Antibody substitutions against a Geobacteraceae C_GCAxxG_C_C family protein

A loop threonine, reached by both antibody chains, is the landmark of this site on a C_GCAxxG_C_C family protein from Geobacteraceae. Nothing here is measured: the complexes are computed, and so are the effects on binding.

Target sequence: MSRIQAEQLALAHSESGLHCAESVASAITKLFCPDQAGIVCRMATGFGGGLAGSRQEACGALTGGVLAIGLLCGRTTPEQDRETAYRISTAYRERFMARFGASICQTLRDGFTTDDTRTACRSLTAEAAGMLYDLLQEHGYAVNRF

Starting antibody Fv: VH: EVQLQQSGPVLVKPGASVKISCKASGYTFTKGLIHWVRQSNGKSLEWIGRINPKNDSTSYKHNFKDKASLTVDKSSSTAYMELHSLTSEDSAVYYCARRSLDYWGQGTTLTVSS VL: QAVVTQESALTTSPGETVTLTCRSSTGTLIRGYYINWVQEKPDHLFTGLIAGTKKRVPGVPARFSGSLIGDKAALTITGAQTEDEAIYFCALGLIFVMVFGGGTKLTVL

Predicted structure:
């Protein structure tokens, strides 16, 4: 498994009709926790298009990735560790901001170098999945763990 | 018909600054990025940067971020590129092009000579 | 750091099918990035042919098509004409920036 495989999986999801949040969340979850890919994809639907298609909030590639992080290392009680999810989510946001310069859906779309904005958005979504794949590997998560 | 009309050829000395214009017509100016590209020695193309006329947002290739400044005038549907601190290596033909590179200006020849 | 590679020159004959290719040194096309194709005719006459790897620009003759074959983008001219003699550039879209290839000189004899 490699970063390119994560990117291609997210791209395939996006080409099949899933939006950015669903595509990143599903691709990452299928690689690291496949039993939960379906439920995570459903949870991601509302985050598409900068929250429900408004384009006014965070890019779904970012929020869908944070959903996947939460699945892998989130908590259900206040006594459980929160800091791992925060650390990975912070690192993901930092890489996202360093590469793309913004987190807001419409701001990202304003910078695309093609009028075919679906194609550019799919490219961004695939690259974001690759970023998150790398971060999860760096933090010791293994592909197909369960 | 979509047209991008550029300003005429420019001859300047090293160290000078110049401003090249690109007047758009035949479409809604605010609904497309304007890219700037140069062609040196009649062969290779270099992407310089682009501007979104709607909100003035810009992006530049790293090696051009201190060389070029992109602006627009919405009232005249005109994009501008100002080039700074010119050297003979900046001699080239400079083009504006619309977002997907579908329509191009005719080019502006810049010659930097002592 | 992407380097975009094109054939330096190709020769074809009227009526033949010719394919020009465009590849990034980093394998970026299979990762979802895209190519715009541009034609340069004599006296600096530039026109767009293909946007987003596959979408023909309105008004471009149907003999021009864009496709993705593995890690290469392809511009195919089906039934080349003498007026297609030109230099063809691909521009790799990296979302917010572009990188041009070196151009392919197509000769139609």
């Amino acid at each position: 498994m490699s970063r390119i495989q994560a990117e291609q999986l997210a791209l395939a999801h996006s080409e099949s009709g899933l939006h950015c949040a669903e595509s990143v969340a599903s691709a990452i979850t299928k690689l690291f926790c496949p039993d939960q890919a379906g439920i995570v994809c459903r949870m991601a639907t509302g985050f598409g298009g900068g929250l429900a298609g408004s384009r006014q909030e965070a890019c779904g590639a970012l929020t869908g990735g944070v959903l996947a992080i939460g699945l892998l290392c989130g908590r259900t009680t206040p006594e459980q560790d929160r800091e791992t999810a925060y650390r990975i989510s912070t690192a993901y946001r930092e890489r996202f901001m360093a590469r793309f310069g913004a987190s807001i859906c419409q701001t990202l779309r304003d910078g695309f170098t093609t009028d075919d904005t679906r194609t550019a958005c799919r490219s961004l979504t695939a690259e974001a999945a690759g970023m998150l794949y790398d971060l999860l590997q760096e933090h010791g998560y293994a592909v197909n763990r369960f | 018909e979509v047209q991008l009309q550029q300003s005429g050829p420019v001859l300047v000395k090293p160290g000078a600054s110049v401003k090249i214009s690109c007047k758009a017509s035949g479409y809604t100016f605010t609904k497309g990025l304007i890219h700037w590209v140069r062609q040196s020695n009649g062969k290779s193309l270099e992407w310089i940067g682009r501007i979104n006329p709607k909100n003035d947002s810009t992006s530049y290739k790293h090696n051009f971020k201190d060389k070029a400044s992109l602006t627009v005038d919405k009232s005249s549907s005109t994009a501008y590129m100002e080039l700074h601190s010119l050297t003979s290596e900046d001699s080239a033909v400079y083009y504006c092009a619309r977002r997907s590179l579908d329509y191009w200006g005719q080019g502006t020849t810049l010659t930097v000579s002592s | 750091q992407a380097v975009v590679t094109q054939e330096s020159a190709l020769t074809t004959s009227p009526g033949e099918t010719v394919t020009l290719t465009c590849r990034s040194s980093t394998g970026t096309l299979i990762r979802g990035y895209y190519i715009n194709w541009v034609q340069e005719k004599p006296d600096h006459l530039f026109t767009g042919l293909i946007a987003g790897t596959k979408k023909r620009v309105p008004g471009v003759p149907a003999r021009f098509s864009g496709s993705l074959i593995g890690d290469k983008a392809a511009l195919t001219i089906t039934g080349a004409q003498t007026e297609d003699e030109a230099i063809y550039f691909c521009a790799l879209g990296l979302i917010f920036v572009m990188v041009f290839g070196g151009g392919t000189k197509l000769t139609v004899l």

Binder residues carry H: for heavy or L: for light and are numbered sequentially along each chain; target residues have no prefix. The threonine is Thr113, and the helices around its loop present a hydrophobic patch and several glutamates. Each variant is compared with the baseline, the best design so far.

1. Does the L:Y33R variant show enhanced affinity over the starting design? Prediction: yes, enhanced. In CDR-L1, L:Tyr33 rests against Ser123 and hydrogen-bonds to Glu127. Arginine replaces these contacts with a salt bridge to Glu127, while L:Arg31 gains one to Glu15. Charge pairing plausibly outweighs some lost contact with Thr113. This variant becomes the baseline.

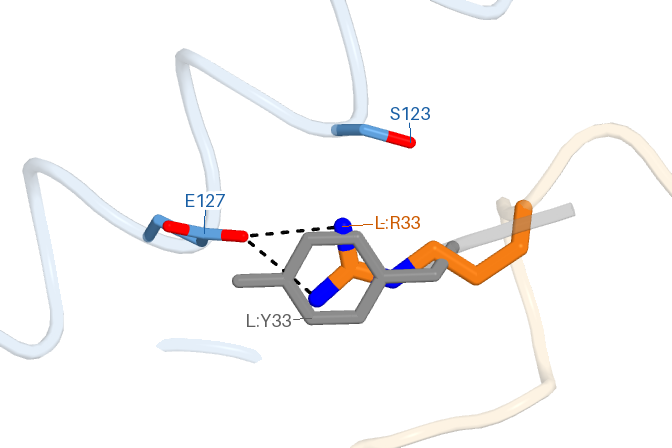
L:Y33R beside Ser123 and Glu127, with the old side chain gray, the new one orange and target residues blue. Throughout, dashed lines are the polar contacts of just the one model drawn; the text goes by what most predictions agree on, which may be fewer bonds.

2. Is the L:G32R variant going to bind the target worse? Prediction: yes, worse. L:Gly32, also in CDR-L1, hydrogen-bonds to Ser123 through its backbone. Arginine loses that bond without finding a steady partner, and L:Arg31 slips off Leu11.

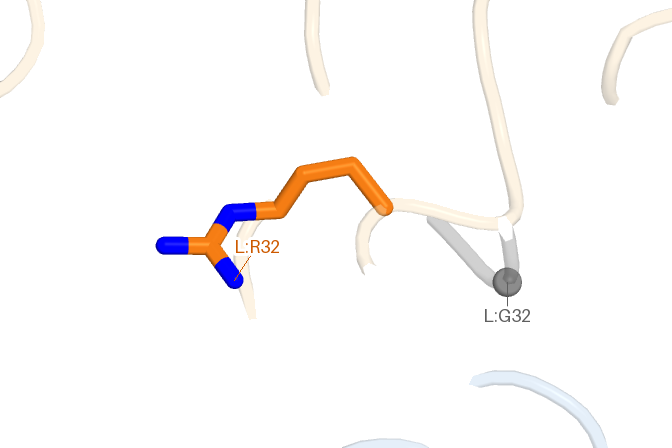
L:G32R, with the old binder laid onto the new pose and no target residue near enough to draw.

3. Would L:G32W be considered an affinity-maturing change? Prediction: no, it erodes affinity sharply. Tryptophan keeps the backbone bond to Ser123 and lies against Glu7, Gln8 and Leu11, while L:Leu29 loses Gln8. The added contacts do not explain the fall, though the bulky ring may strain the loop.

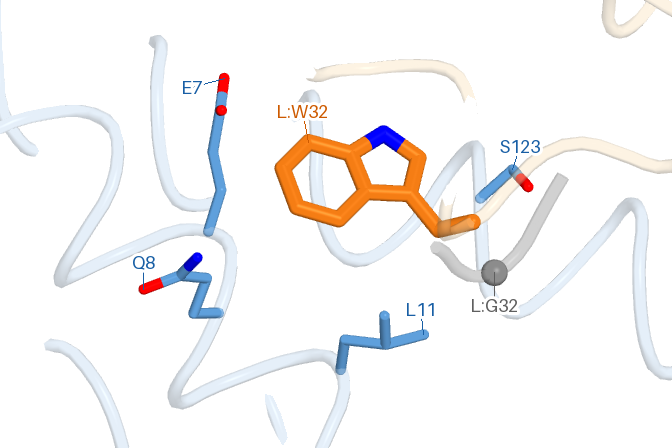
L:G32W with Glu7, Gln8, Leu11 and Ser123.

4. Is L:G32Y worth making? Prediction: probably not; binding falls. Tyrosine also preserves the Ser123 bond, adding a hydrogen bond to Glu7 and contact with Leu11 and Ala126. Again, an aromatic ring here touches more of the target without evident benefit.

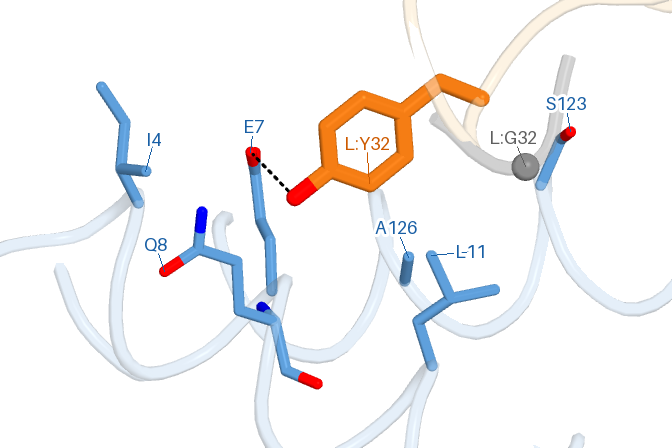
L:G32Y with Glu7, Leu11, Ser123 and Ala126.

5. Does combining H:L33K, L:R31S and L:V97E enhance affinity over the baseline? Prediction: no, it is greatly diminished. In CDR-H1, H:Leu33 lies along Thr113, Thr114 and Asp115; lysine trades that packing for contact with Phe112, hydrogen bonds to the loop backbone and a salt bridge to Asp115. L:Ser31 keeps Leu11 but forfeits the Glu15 bridge, and L:Glu97 in CDR-L3 adds a backbone bond to Thr113. H:Arg50 and H:Ser57 also release Asp110. No single substitution can be blamed.

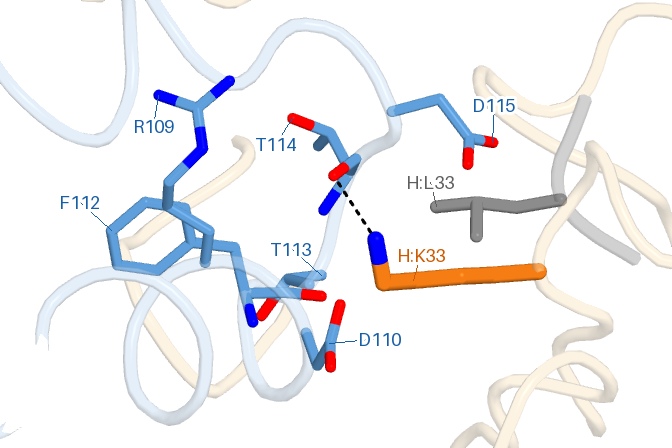
H:L33K beside the target loop from Phe112 to Asp115.

6. Is the L:L94R variant going to bind worse? Prediction: yes, much worse. L:Leu94 in CDR-L3 only grazes the target's Arg99. Arginine sets a positive charge beside that residue, so repulsion may contribute, despite new contacts between H:His35 and Thr113.

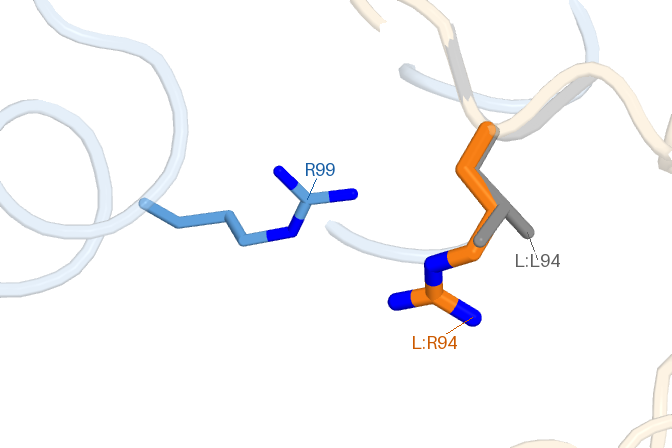
L:L94R beside Arg99.

7. Would L:L94V count as affinity-maturing? Prediction: no, it erodes affinity severely. Valine, like leucine, has little contact with the target, but H:Leu33 loses Asp115 and H:Ser57 loses its packing against Asp110. The effect may be indirect, with a shorter, branched side chain altering how the antibody sits.

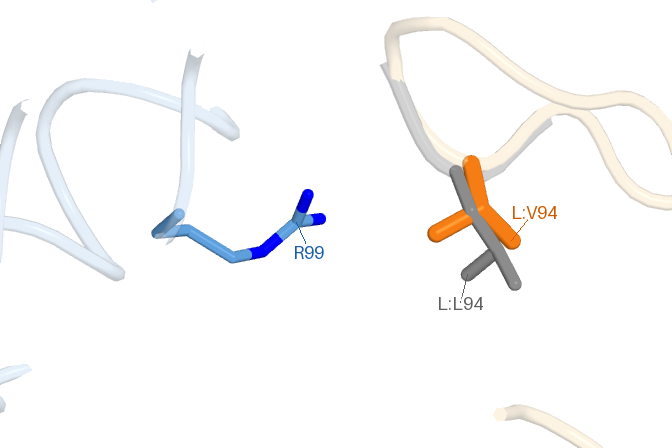
L:L94V near Arg99.

8. Is H:S57T worth trying? Prediction: probably, yes; binding gains. In CDR-H2, serine and threonine alike touch Asp110 and hydrogen-bond to its backbone. Unchanged contacts leave the gain unexplained, although the extra methyl group could steady the hydroxyl. H:S57T joins L:Y33R in the baseline.

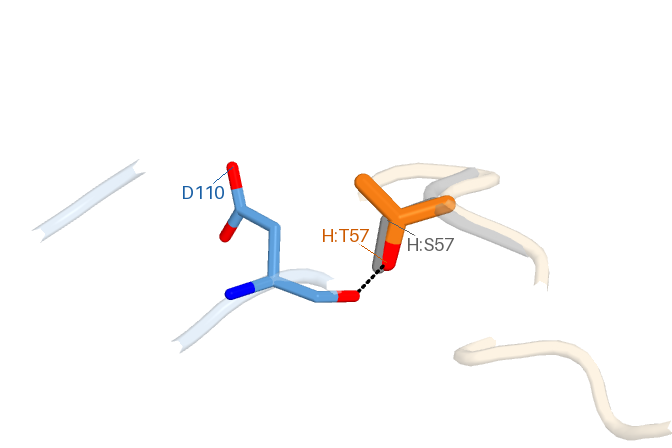
H:S57T beside Asp110.

9. Does L:G32R enhance affinity over this new baseline? Prediction: no, it is greatly diminished. Arginine reaches Leu11 this time, but again gives up the Ser123 bond and forms no salt bridge. L:Arg31 loses Leu11 and L:Arg33 loses its packing against Glu127, suggesting that three consecutive arginines hinder one another.

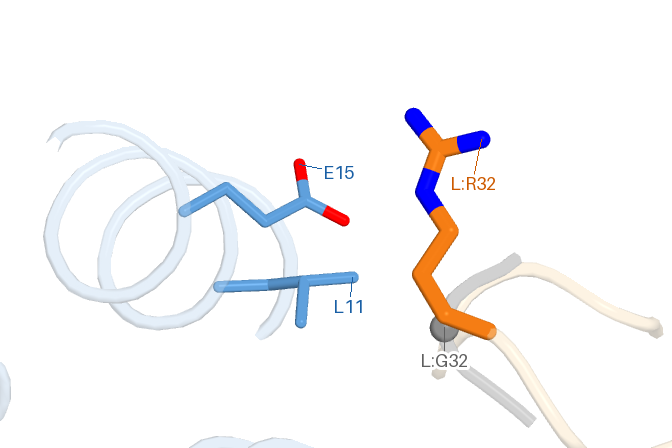
L:G32R with Leu11 and Glu15.

10. Is the L:L94Y variant going to bind worse? Prediction: yes, worse. Tyrosine merely brushes Arg99, as leucine does, while L:Arg33 loses its packing against Glu127. The ring seems to disturb that arginine without gaining a partner itself.

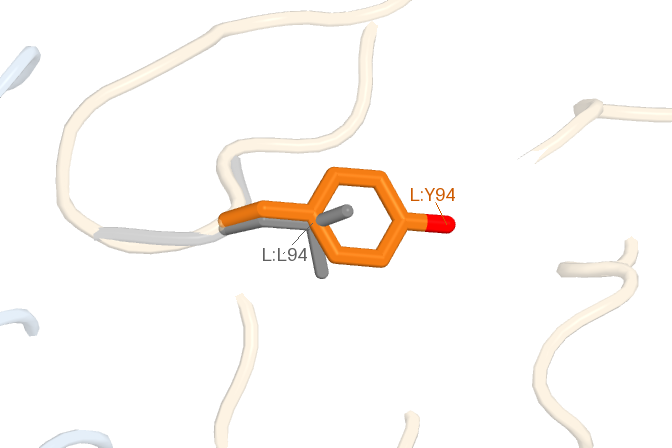
L:L94Y, with no target residue near enough to draw.

11. Would L:R33K be an affinity-maturing change? Prediction: no, it erodes affinity. Lysine keeps the Glu127 salt bridge and hydrogen-bonds to Ser123, but lacks arginine's packing against Glu127, and L:Gly32 loses its own Ser123 bond. Positive charge alone is apparently insufficient.

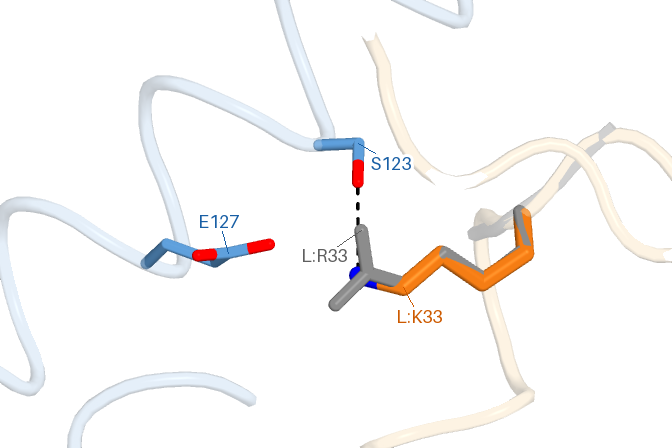
L:R33K with Ser123 and Glu127.

12. What about H:L33D: is it worth it? Prediction: probably not; binding drops. Aspartate gives up leucine's packing along Thr113, Thr114 and Asp115 and its backbone bond to Asp115, whose negative charge probably repels it. H:Arg50 also loses contacts with Gly111 and Phe112.

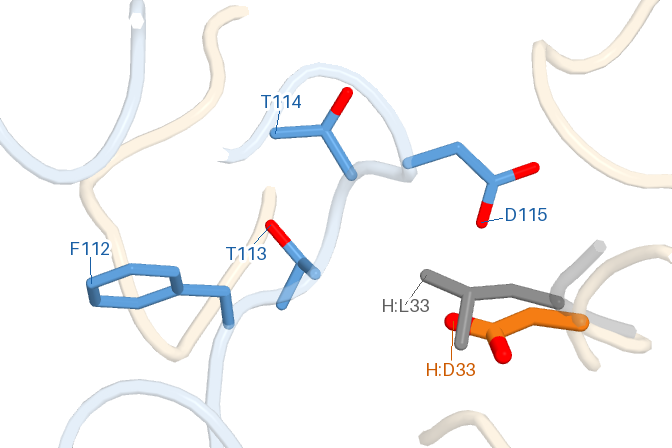
H:L33D with Phe112, Thr113, Thr114 and Asp115.

13. Does the variant with H:T57S, L:G32R and L:L94Y show enhanced affinity? Prediction: no, diminished. H:Ser57 keeps threonine's Asp110 contacts, and L:Tyr94 only skims Thr113. L:Arg32 now forms salt bridges to Glu7 and Glu127, touches Leu11 and hydrogen-bonds to Ser123, but L:Arg33 loses Glu127. The arginines may be competing, though undoing H:S57T could also account for the decline.

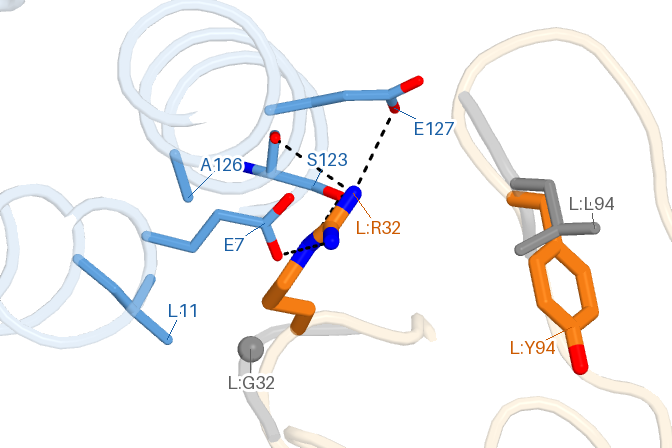
L:G32R and L:L94Y with Glu7, Leu11, Ser123 and Glu127.

14. Will the L:G27L variant bind worse? Prediction: yes, worse. L:Gly27 in CDR-L1 sits at the fringe, just reaching Ile4, and leucine makes no lasting contact. Neighboring L:Thr28 and L:Leu29 gain contact with Glu7, so the contacts offer no clear cause; the loop may need glycine's flexibility.

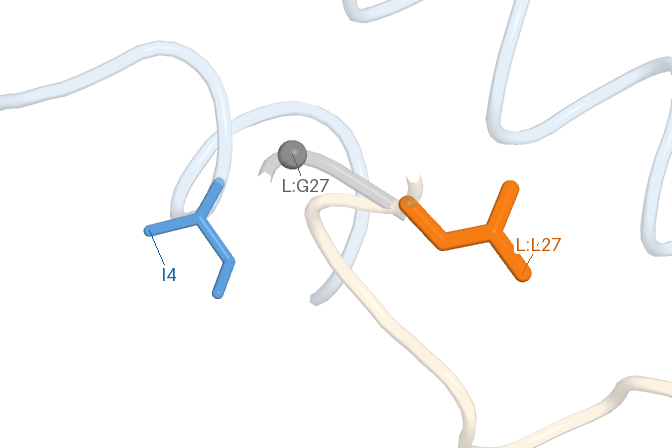
L:G27L near Ile4.

15. Would H:L33I mature affinity? Prediction: no, it erodes affinity. Isoleucine retains leucine's contacts with Thr114 and Asp115 but misses Thr113, and a salt bridge from H:Arg99 to Asp115 does not compensate. Shape appears to matter here as well as hydrophobicity.

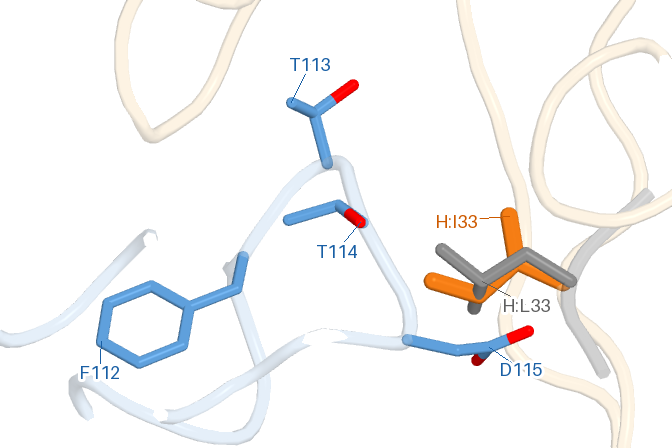
H:L33I with Thr113, Thr114 and Asp115.

16. Are L:I95V, L:F96Y and L:V97R worth making together? Prediction: probably not; binding falls steeply. In CDR-L3, L:Val95 keeps isoleucine's contacts with Phe112, Thr113, Ser123 and Leu124 and adds Phe100. L:Tyr96 occupies phenylalanine's place among Phe100, Leu108, Gly111 and Phe112, adding a hydrogen bond to the Leu108 backbone. L:Arg97, like valine, hardly reaches Thr113. Meanwhile H:Leu33 loses Asp115 and H:Thr57 loses its packing against Asp110. The heavy chain's grip may loosen, but the responsible substitution is unknown.

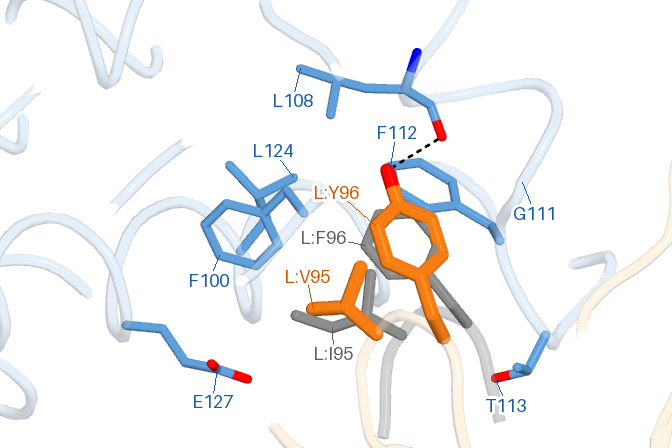
L:I95V and L:F96Y with Phe100, Leu108, Phe112, Thr113 and Leu124.

17. Does the variant with L:G32R, L:R33Y and L:L94Y show enhanced affinity? Prediction: yes, enhanced. L:Arg32 keeps glycine's backbone bond to Ser123, forms a salt bridge to Glu7 and leans on Leu11. The restored L:Tyr33 gives up Glu127 and only grazes Thr119, removing a positive charge near the target's Arg99. L:Tyr94 takes over, lying against Ser123 and Glu127 and hydrogen-bonding to the latter. L:G32R and L:L94Y each lower predicted binding beside L:Arg33, so replacing that arginine plausibly lets them settle, but the credit belongs to the combination. All three are kept.

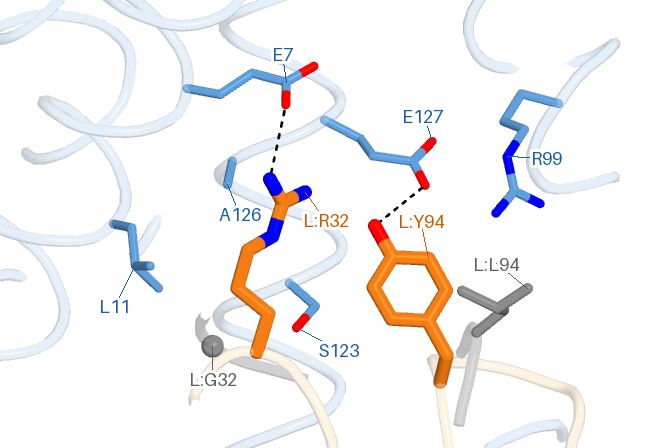
L:G32R and L:L94Y with Glu7, Leu11, Arg99, Ser123 and Glu127.

Variant 17 is the best design overall. It differs from the start by H:S57T, L:G32R and L:L94Y, has a confidently modelled interface and is predicted to bind far better.

Final sequence: VH: EVQLQQSGPVLVKPGASVKISCKASGYTFTKGLIHWVRQSNGKSLEWIGRINPKNDTTSYKHNFKDKASLTVDKSSSTAYMELHSLTSEDSAVYYCARRSLDYWGQGTTLTVSS VL: QAVVTQESALTTSPGETVTLTCRSSTGTLIRRYYINWVQEKPDHLFTGLIAGTKKRVPGVPARFSGSLIGDKAALTITGAQTEDEAIYFCALGYIFVMVFGGGTKLTVL

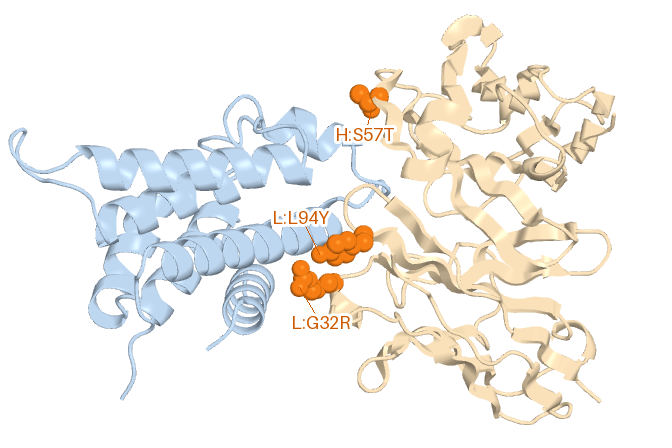
The final complex, with the target pale blue, the binder pale orange and side chains that differ from the start as orange spheres.

What does this target want from a binder? The predictions favor a close fit along the loop from Asp110 to Asp116: leucine at H:33 against Thr113 to Asp115, threonine at H:57 against Asp110, and H:Arg50 hydrogen-bonding to the loop backbone. Hydrophobic L:Ile95 and L:Phe96 cover the patch formed by Phe100, Leu108, Phe112 and Leu124, although neither is varied alone.

On the helices, the predictions favor a distinct partner for each glutamate: L:Arg31 for Glu15, L:Arg32 for Glu7 and L:Tyr94 for Glu127, the last two introduced together with tyrosine at L:33. Without that combination, glycine at L:32, arginine at L:33 and leucine at L:94 fare best.

They disfavor three consecutive arginines in CDR-L1, aromatic rings at L:32 beside L:Arg33, arginine or valine at L:94, aspartate or isoleucine at H:33, and leucine at L:27. Extra contacts alone do not ensure better predicted binding, so judge each substitution together with its neighbors.